Biochemist: The target is RsfS, a ribosomal silencing factor from Tissierellia. Its sequence is: MNKLDIILKVLDDRKAEDVNVLELKDSSIADTFVIATGTSVIQTKALADYIEEELDKNGFSLLSKEGLREGEWILMDADDIIIHIFTQRQREFYGIDDLWEE

The starting minibinder is: MKEKIEKAKELLDKIEKIAPQDADVISEIKKEADKIKSLERINLAVKFLEQLLKILRAGGALPEDVRTHLKTVLLILQKN

Co-folded model of the target and the binder:
């Protein structure tokens, strides 16, 4: 399984909601944002831990993480894939999904 | 392109006045903005910064989320 498939499988298996995959298109490199919702800050933190564990098992590692203290918006840098795990309230409040629209 | 880079820096200056604790990330974003070659990425970064400034002026953003927002912008520009 490739890196994206691992991330999406963890999110699906662990019942993350509203999983959205968005690509940054340019002529040289395509990067991917994965945005998902956890039902609570407990679940957002658990999703982050599960993703990191499965990536590590498959020879991938995160470059950095942000947002783990509160857990309302967790950012995980997986190099060519950037993972965002929100609670529903904060996902709606920041509205970042809509920023890819022209 | 140059116009969008200057817009991003103007937004970052305004954001820094409200969130000076994130000056380190803001400085990094400015450096990456000067190197950027992708119009798509700088346009997206400007949209993120405009959204962040709007949210900061309205109040209610968690300090940790402000930093996460800025780190997202950094990654958009850095992964060019």
């Amino acid at each position: 399984m490739n890196k994206l498939d691992i991330i999406l499988k963890v999110l699906d298996d662990r019942k993350a909601e509203d999983v959205n995959v968005l690509e940054l298109k340019d002529s040289s490199i395509a990067d991917t944002f994965v945005i998902a919702t956890g039902t609570s800050v407990i679940q957002t933190k658990a999703l982050a831990d599960y993703i990191e564990e499965e990536l590590d098992k498959n020879g991938f590692s995160l470059l950095s993480k942000e947002g783990l203290r509160e857990g309302e918006w967790i950012l995980m840098d997986a190099d060519d894939i950037i993972i965002h795990i929100f609670t529903q309230r904060q996902r709606e409040f920041y509205g970042i999904d809509d920023l890819w629209e022209e | 392109m140059k116009e969008k880079i200057e817009k991003a820096k103007e937004l970052l200056d305004k954001i820094e006045k409200i969130a000076p604790q994130d000056a380190d990330v803001i400085s990094e974003i400015k450096k990456e903005a000067d190197k950027i070659k992708s119009l798509e990425r700088i346009n997206l970064a400007v949209k993120f910064l405009e959204q962040l400034l709007k949210i900061l002026r309205a109040g209610g953003a968690l300090p940790e989320d402000v930093r996460t927002h800025l780190k997202t912008v950094l990654l958009i520009l850095q992964k060019n």

Where does it sit?

Structural biologist: Mainly through its third and fourth helices, it covers target strands, nearby loops and a helical stretch from Gln90 to Trp100. All structures and binding outcomes here are computer predictions, not measurements.

Biochemist: The first trial changes binder Thr68 to Val, in helix 4, against target Trp73 and Leu75. Is the variant predicted to bind worse?

Structural biologist: No, better, so it becomes the best design so far. Valine touches target Trp73 and Glu66. A methyl probably suits this largely nonpolar spot better than a hydroxyl.

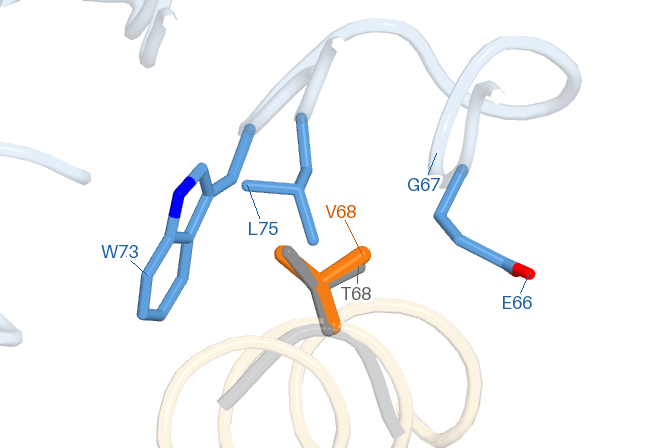
Thr68 to Val near target Glu66, Trp73 and Leu75, with the old side chain gray, the new orange and target residues blue. Dashes in these pictures mark polar contacts in a single prediction; the description keeps to bonds found in a majority of the models.

Biochemist: Next come Leu39 to Lys and Gln51 to Gly, in helix 3. The leucine grazes target Asp26, and the glutamine hydrogen-bonds to target Tyr94's backbone. Is the pair likely to strengthen binding?

Structural biologist: No, it probably weakens it. Neither new residue holds a steady contact. The lost bond or glycine's poor helix propensity could be responsible, but the changes aren't separated.

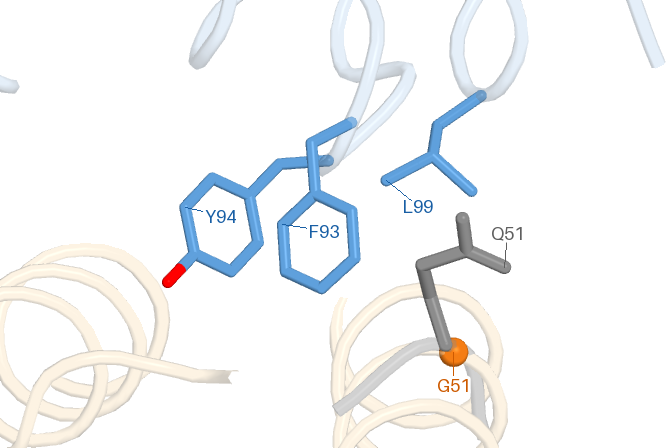
Gln51 to Gly near target Phe93, Tyr94 and Leu99.

Biochemist: Binder Phe48, in helix 3, rests on target Ile96, Leu99 and Trp100. With Phe48 to Tyr alone, would predicted binding stay the same?

Structural biologist: No, it would fall sharply. No reliable bound arrangement emerges, so contacts can't explain why. A hydroxyl may be hard to accommodate in this version of the interface.

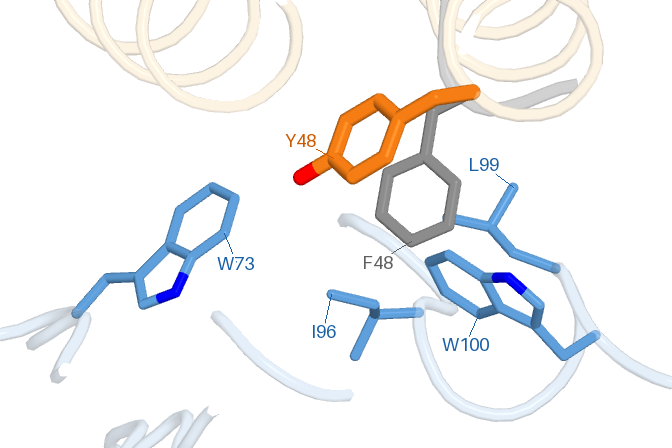
Phe48 to Tyr near target Trp73, Ile96, Leu99 and Trp100.

Biochemist: Does Gln51 to Arg, replacing that bond partner of target Tyr94, leave predicted affinity intact?

Structural biologist: It actually increases, and the change is kept. Arginine bonds to the backbones of both target Tyr94 and Gly95. Its reach and multiple hydrogen-bond donors probably suit exposed carbonyls.

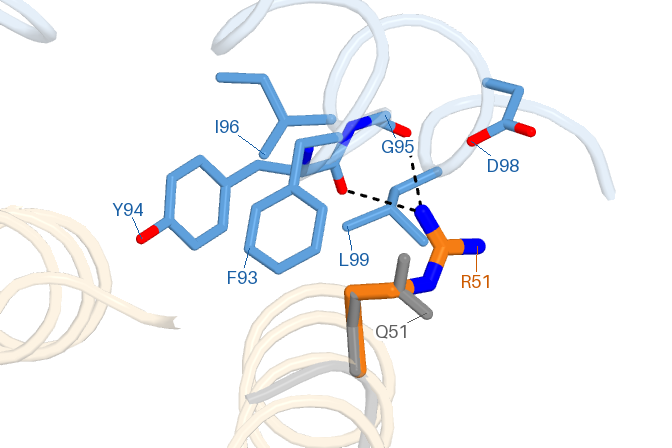
Gln51 to Arg near target Tyr94, Gly95 and Leu99.

Biochemist: Predict the consequence of Phe48 to Trp with Leu75 to Arg. The phenylalanine occupies its hydrophobic patch; the leucine, in helix 4, touches target Leu75, Asp77 and Ile82.

Structural biologist: Probably much weaker engagement. Tryptophan adds target Trp73, and arginine forms a salt bridge with target Asp77 but leaves target Leu75. Binder Glu40, Lys47 and Val68 also lose contacts. The extra bulk may disturb the fit, though neither change can be singled out.

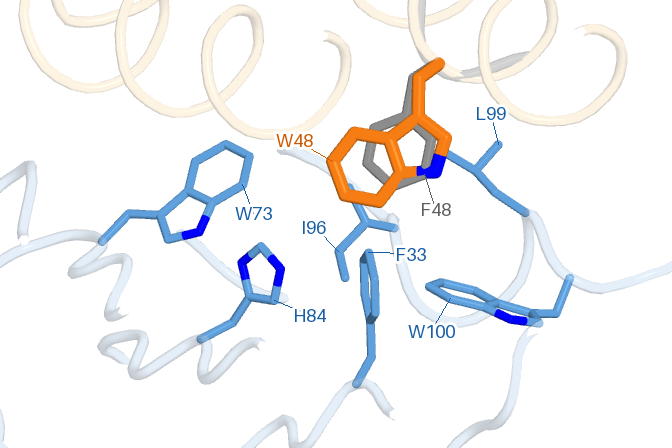
Phe48 to Trp near target Trp73, Ile96, Leu99 and Trp100.

Biochemist: Binder Ile55, in helix 3, lies against target Phe93 and Tyr94. Is Ile55 to Thr expected to bind worse?

Structural biologist: No, comparably, so isoleucine stays. Threonine touches the same rings, suggesting a smaller branched side chain suffices.

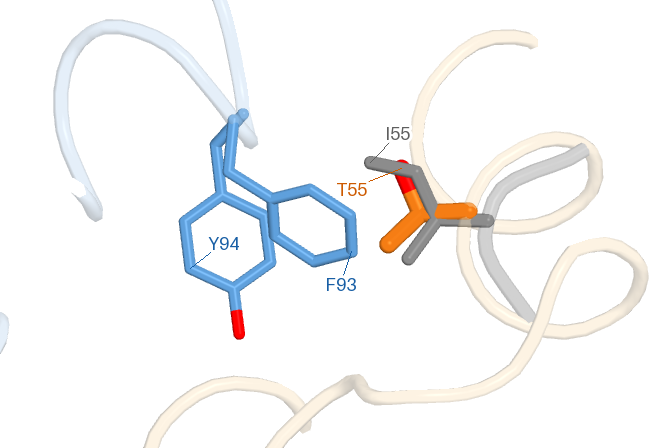
Ile55 to Thr beside target Phe93 and Tyr94.

Biochemist: Binder Ser38, in a loop, hydrogen-bonds to target Asp26. Is Ser38 to Lys likely to strengthen binding?

Structural biologist: No, it's probably neutral, and isn't kept. Lysine still touches target Asp26 but bonds to target Ser27, apparently an even trade.

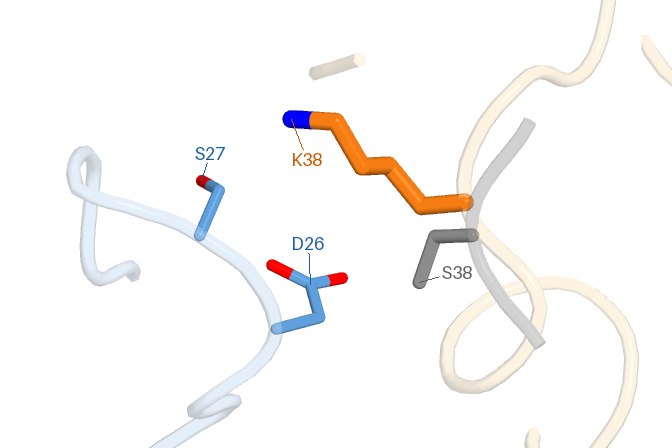
Ser38 to Lys beside target Asp26 and Ser27.

Biochemist: Binder Ile76, in helix 4, meets target Phe33. If Ile76 to Val were the only difference, would predicted binding hold?

Structural biologist: Yes, about the same, and isoleucine stays. Valine still reaches the ring, so the extra carbon seems dispensable.

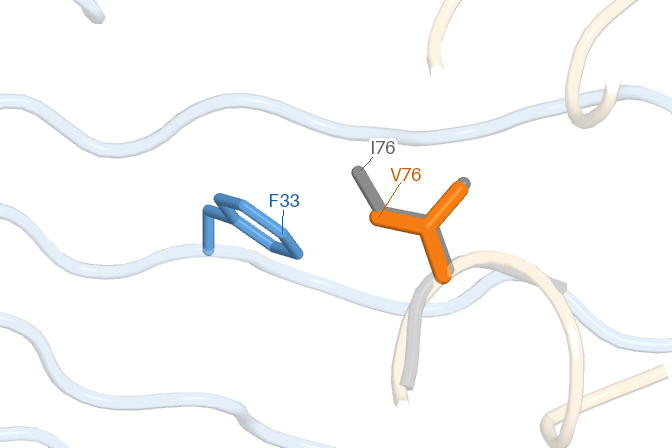
Ile76 to Val beside target Phe33.

Biochemist: Binder Glu64, in helix 4, lies along target Gly67, Arg69 and Glu70, bonding to the backbones of the latter two despite Glu70's like charge. Does Glu64 to Val preserve predicted affinity?

Structural biologist: No, it drops. Valine makes no lasting target contact. Its side chain cannot hydrogen-bond, which probably costs the grip on that loop.

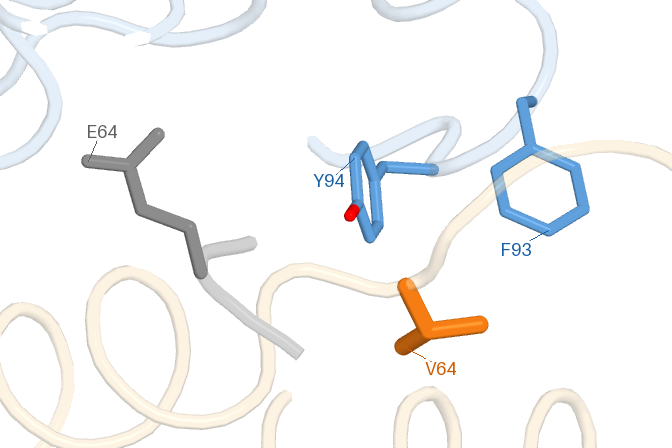
Glu64 to Val, with the old binder laid onto the new pose and target Phe93 and Tyr94 drawn.

Biochemist: Predict the effect of Ile76 to Pro, at the contact with target Phe33.

Structural biologist: Probably far weaker engagement, with no dependable pose to inspect. Since valine is tolerated, I suspect proline distorts the helix, as it lacks a backbone amide hydrogen.

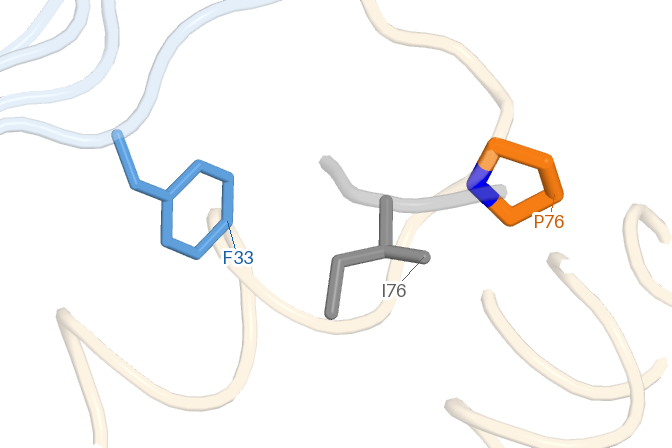
Ile76 to Pro beside target Phe33, with the variant laid onto the earlier design's pose.

Biochemist: Now Glu40 to Ala with Glu64 to Gln. Binder Glu40, in helix 3, touches target Leu24 and bonds to the backbones of target Lys25 and Asp26; Glu64 holds its loop. Is predicted binding worse?

Structural biologist: Yes, worse. Alanine only brushes those residues, while glutamine keeps the bond to target Glu70 but loses Arg69. Lost backbone bonds may outweigh any relief of charge repulsion, though either change could be responsible.

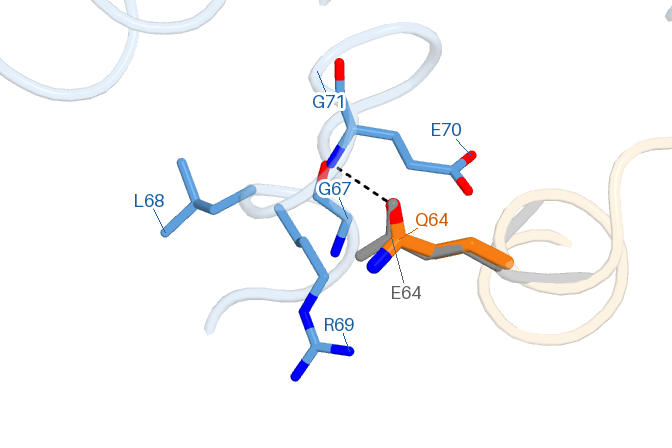
Glu64 to Gln along the target loop from Gly67 to Gly71.

Biochemist: Then Leu62 to Ile with His69 to Phe. The leucine, in a loop, touches target Glu72; the histidine, in helix 4, touches target Trp73. Are they likely to strengthen binding?

Structural biologist: Yes, likely, and both are carried forward. Isoleucine adds target Glu70, and phenylalanine spans target Trp73, Tyr94 and Ile96. Binder Arg51 also gains a salt bridge with target Glu102. Fuller hydrophobic packing is plausible, but the credit belongs to the pair.

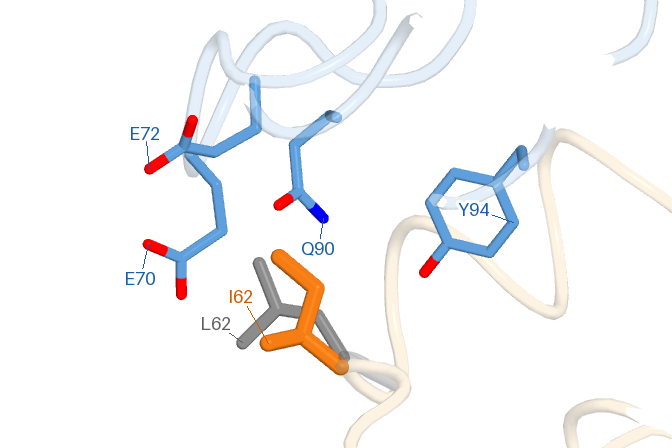
Leu62 to Ile near target Glu70, Glu72 and Tyr94.

Biochemist: Binder Arg41, in helix 3, forms salt bridges with target Asp26 and Asp31. With only Arg41 to Asp, would predicted binding be unchanged?

Structural biologist: No, it would decrease. Aspartate finds no stable contact, presumably because it is short and repelled by that acidic patch.

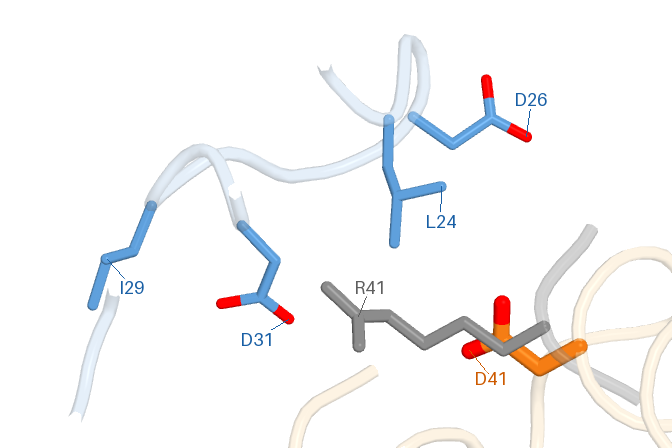
Arg41 to Asp near target Asp26 and Asp31.

Biochemist: Does Glu64 to Asp, keeping the charge beside the target's Gly67 to Glu70 loop, leave modelled affinity intact?

Structural biologist: No, it falls. Aspartate remains near target Glu70's negative charge but loses the backbone bonds, probably because it is too short.

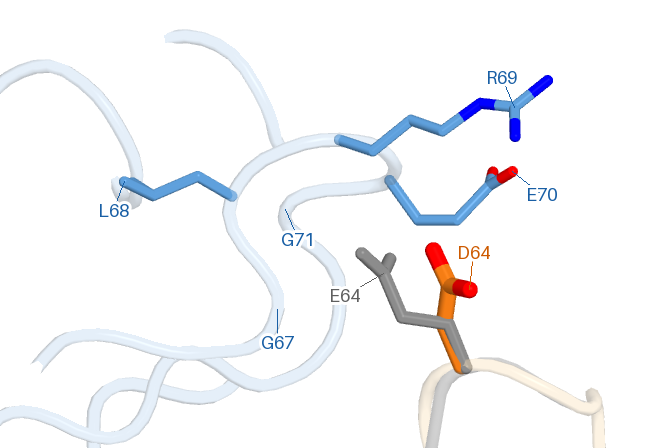
Glu64 to Asp near target Gly67, Arg69 and Glu70.

Biochemist: Phe48 to Tyr returns, again at target Ile96, Leu99 and Trp100. What do you predict in the best design so far?

Structural biologist: Probably no change in engagement, so phenylalanine stays. Tyrosine contacts target Ile96 and Leu99 and hydrogen-bonds to Trp100. The same change was very costly before binder Arg51, Ile62 and Phe69 arrived; perhaps together they steady the interface enough to accept it.

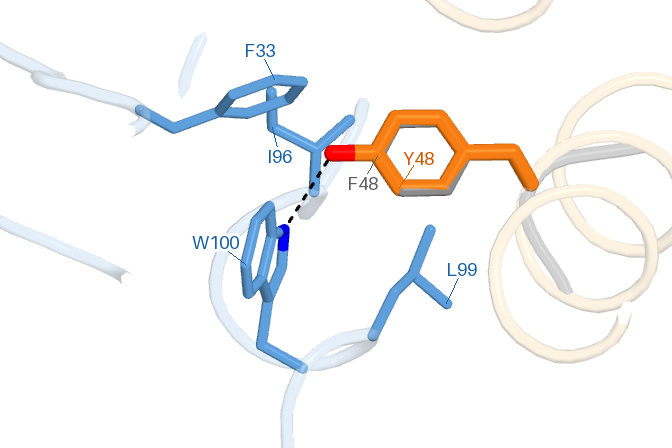
Phe48 to Tyr near target Phe33, Ile96, Leu99 and Trp100.

Biochemist: Is Glu64 to Phe, replacing the glutamate bonded to target Arg69 and Glu70, predicted to bind worse?

Structural biologist: Yes, far worse. The ring touches only target Glu70, and binder Ala61 and Ile62 lose contacts too. It cannot supply those hydrogen bonds, and its bulk may displace its neighbors.

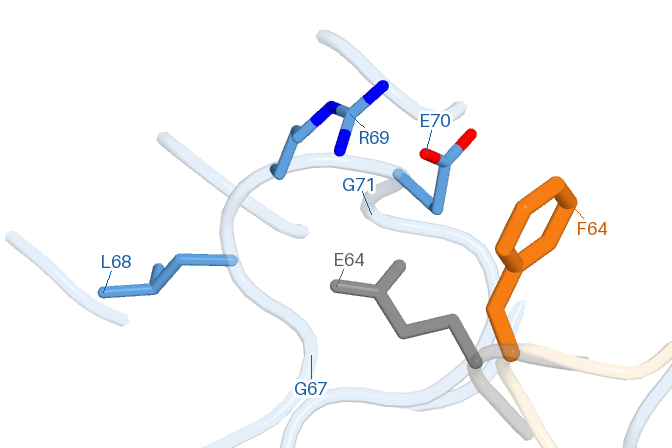
Glu64 to Phe along the target loop from Gly67 to Gly71.

Biochemist: Which design is best overall?

Structural biologist: The one combining Gln51 to Arg, Leu62 to Ile, Thr68 to Val and His69 to Phe. It is predicted to bind far better than the start, with a confidently modelled interface: MKEKIEKAKELLDKIEKIAPQDADVISEIKKEADKIKSLERINLAVKFLERLLKILRAGGAIPEDVRVFLKTVLLILQKN

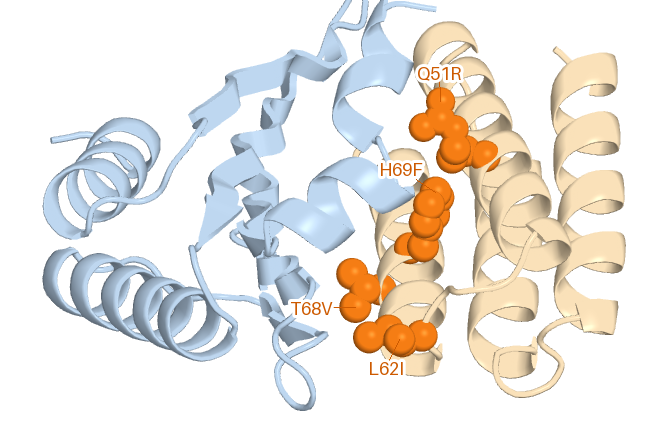
The final complex, with the target pale blue, the binder pale orange and side chains differing from the start as orange spheres.

Biochemist: So what does this target want?

Structural biologist: The predictions favor a hydrophobic center: binder Phe48 on target Ile96, Leu99 and Trp100, Val68 on target Trp73, and Phe69 nearby, supported only in combination with Ile62. Binder positions 55 and 76 accept smaller branched residues.

Around that center, they favor long polar side chains: binder Arg41 for target Asp26 and Asp31, Arg51 for the backbone of target Tyr94 and Gly95, and Glu64 for the backbone of target Arg69 and Glu70.

They argue against aspartate at binder position 41, shorter or nonpolar residues at 64, proline at 76, and Trp48 paired with Arg75. Tyrosine at 48 offers no predicted gain, and its cost depends on the rest of the binder.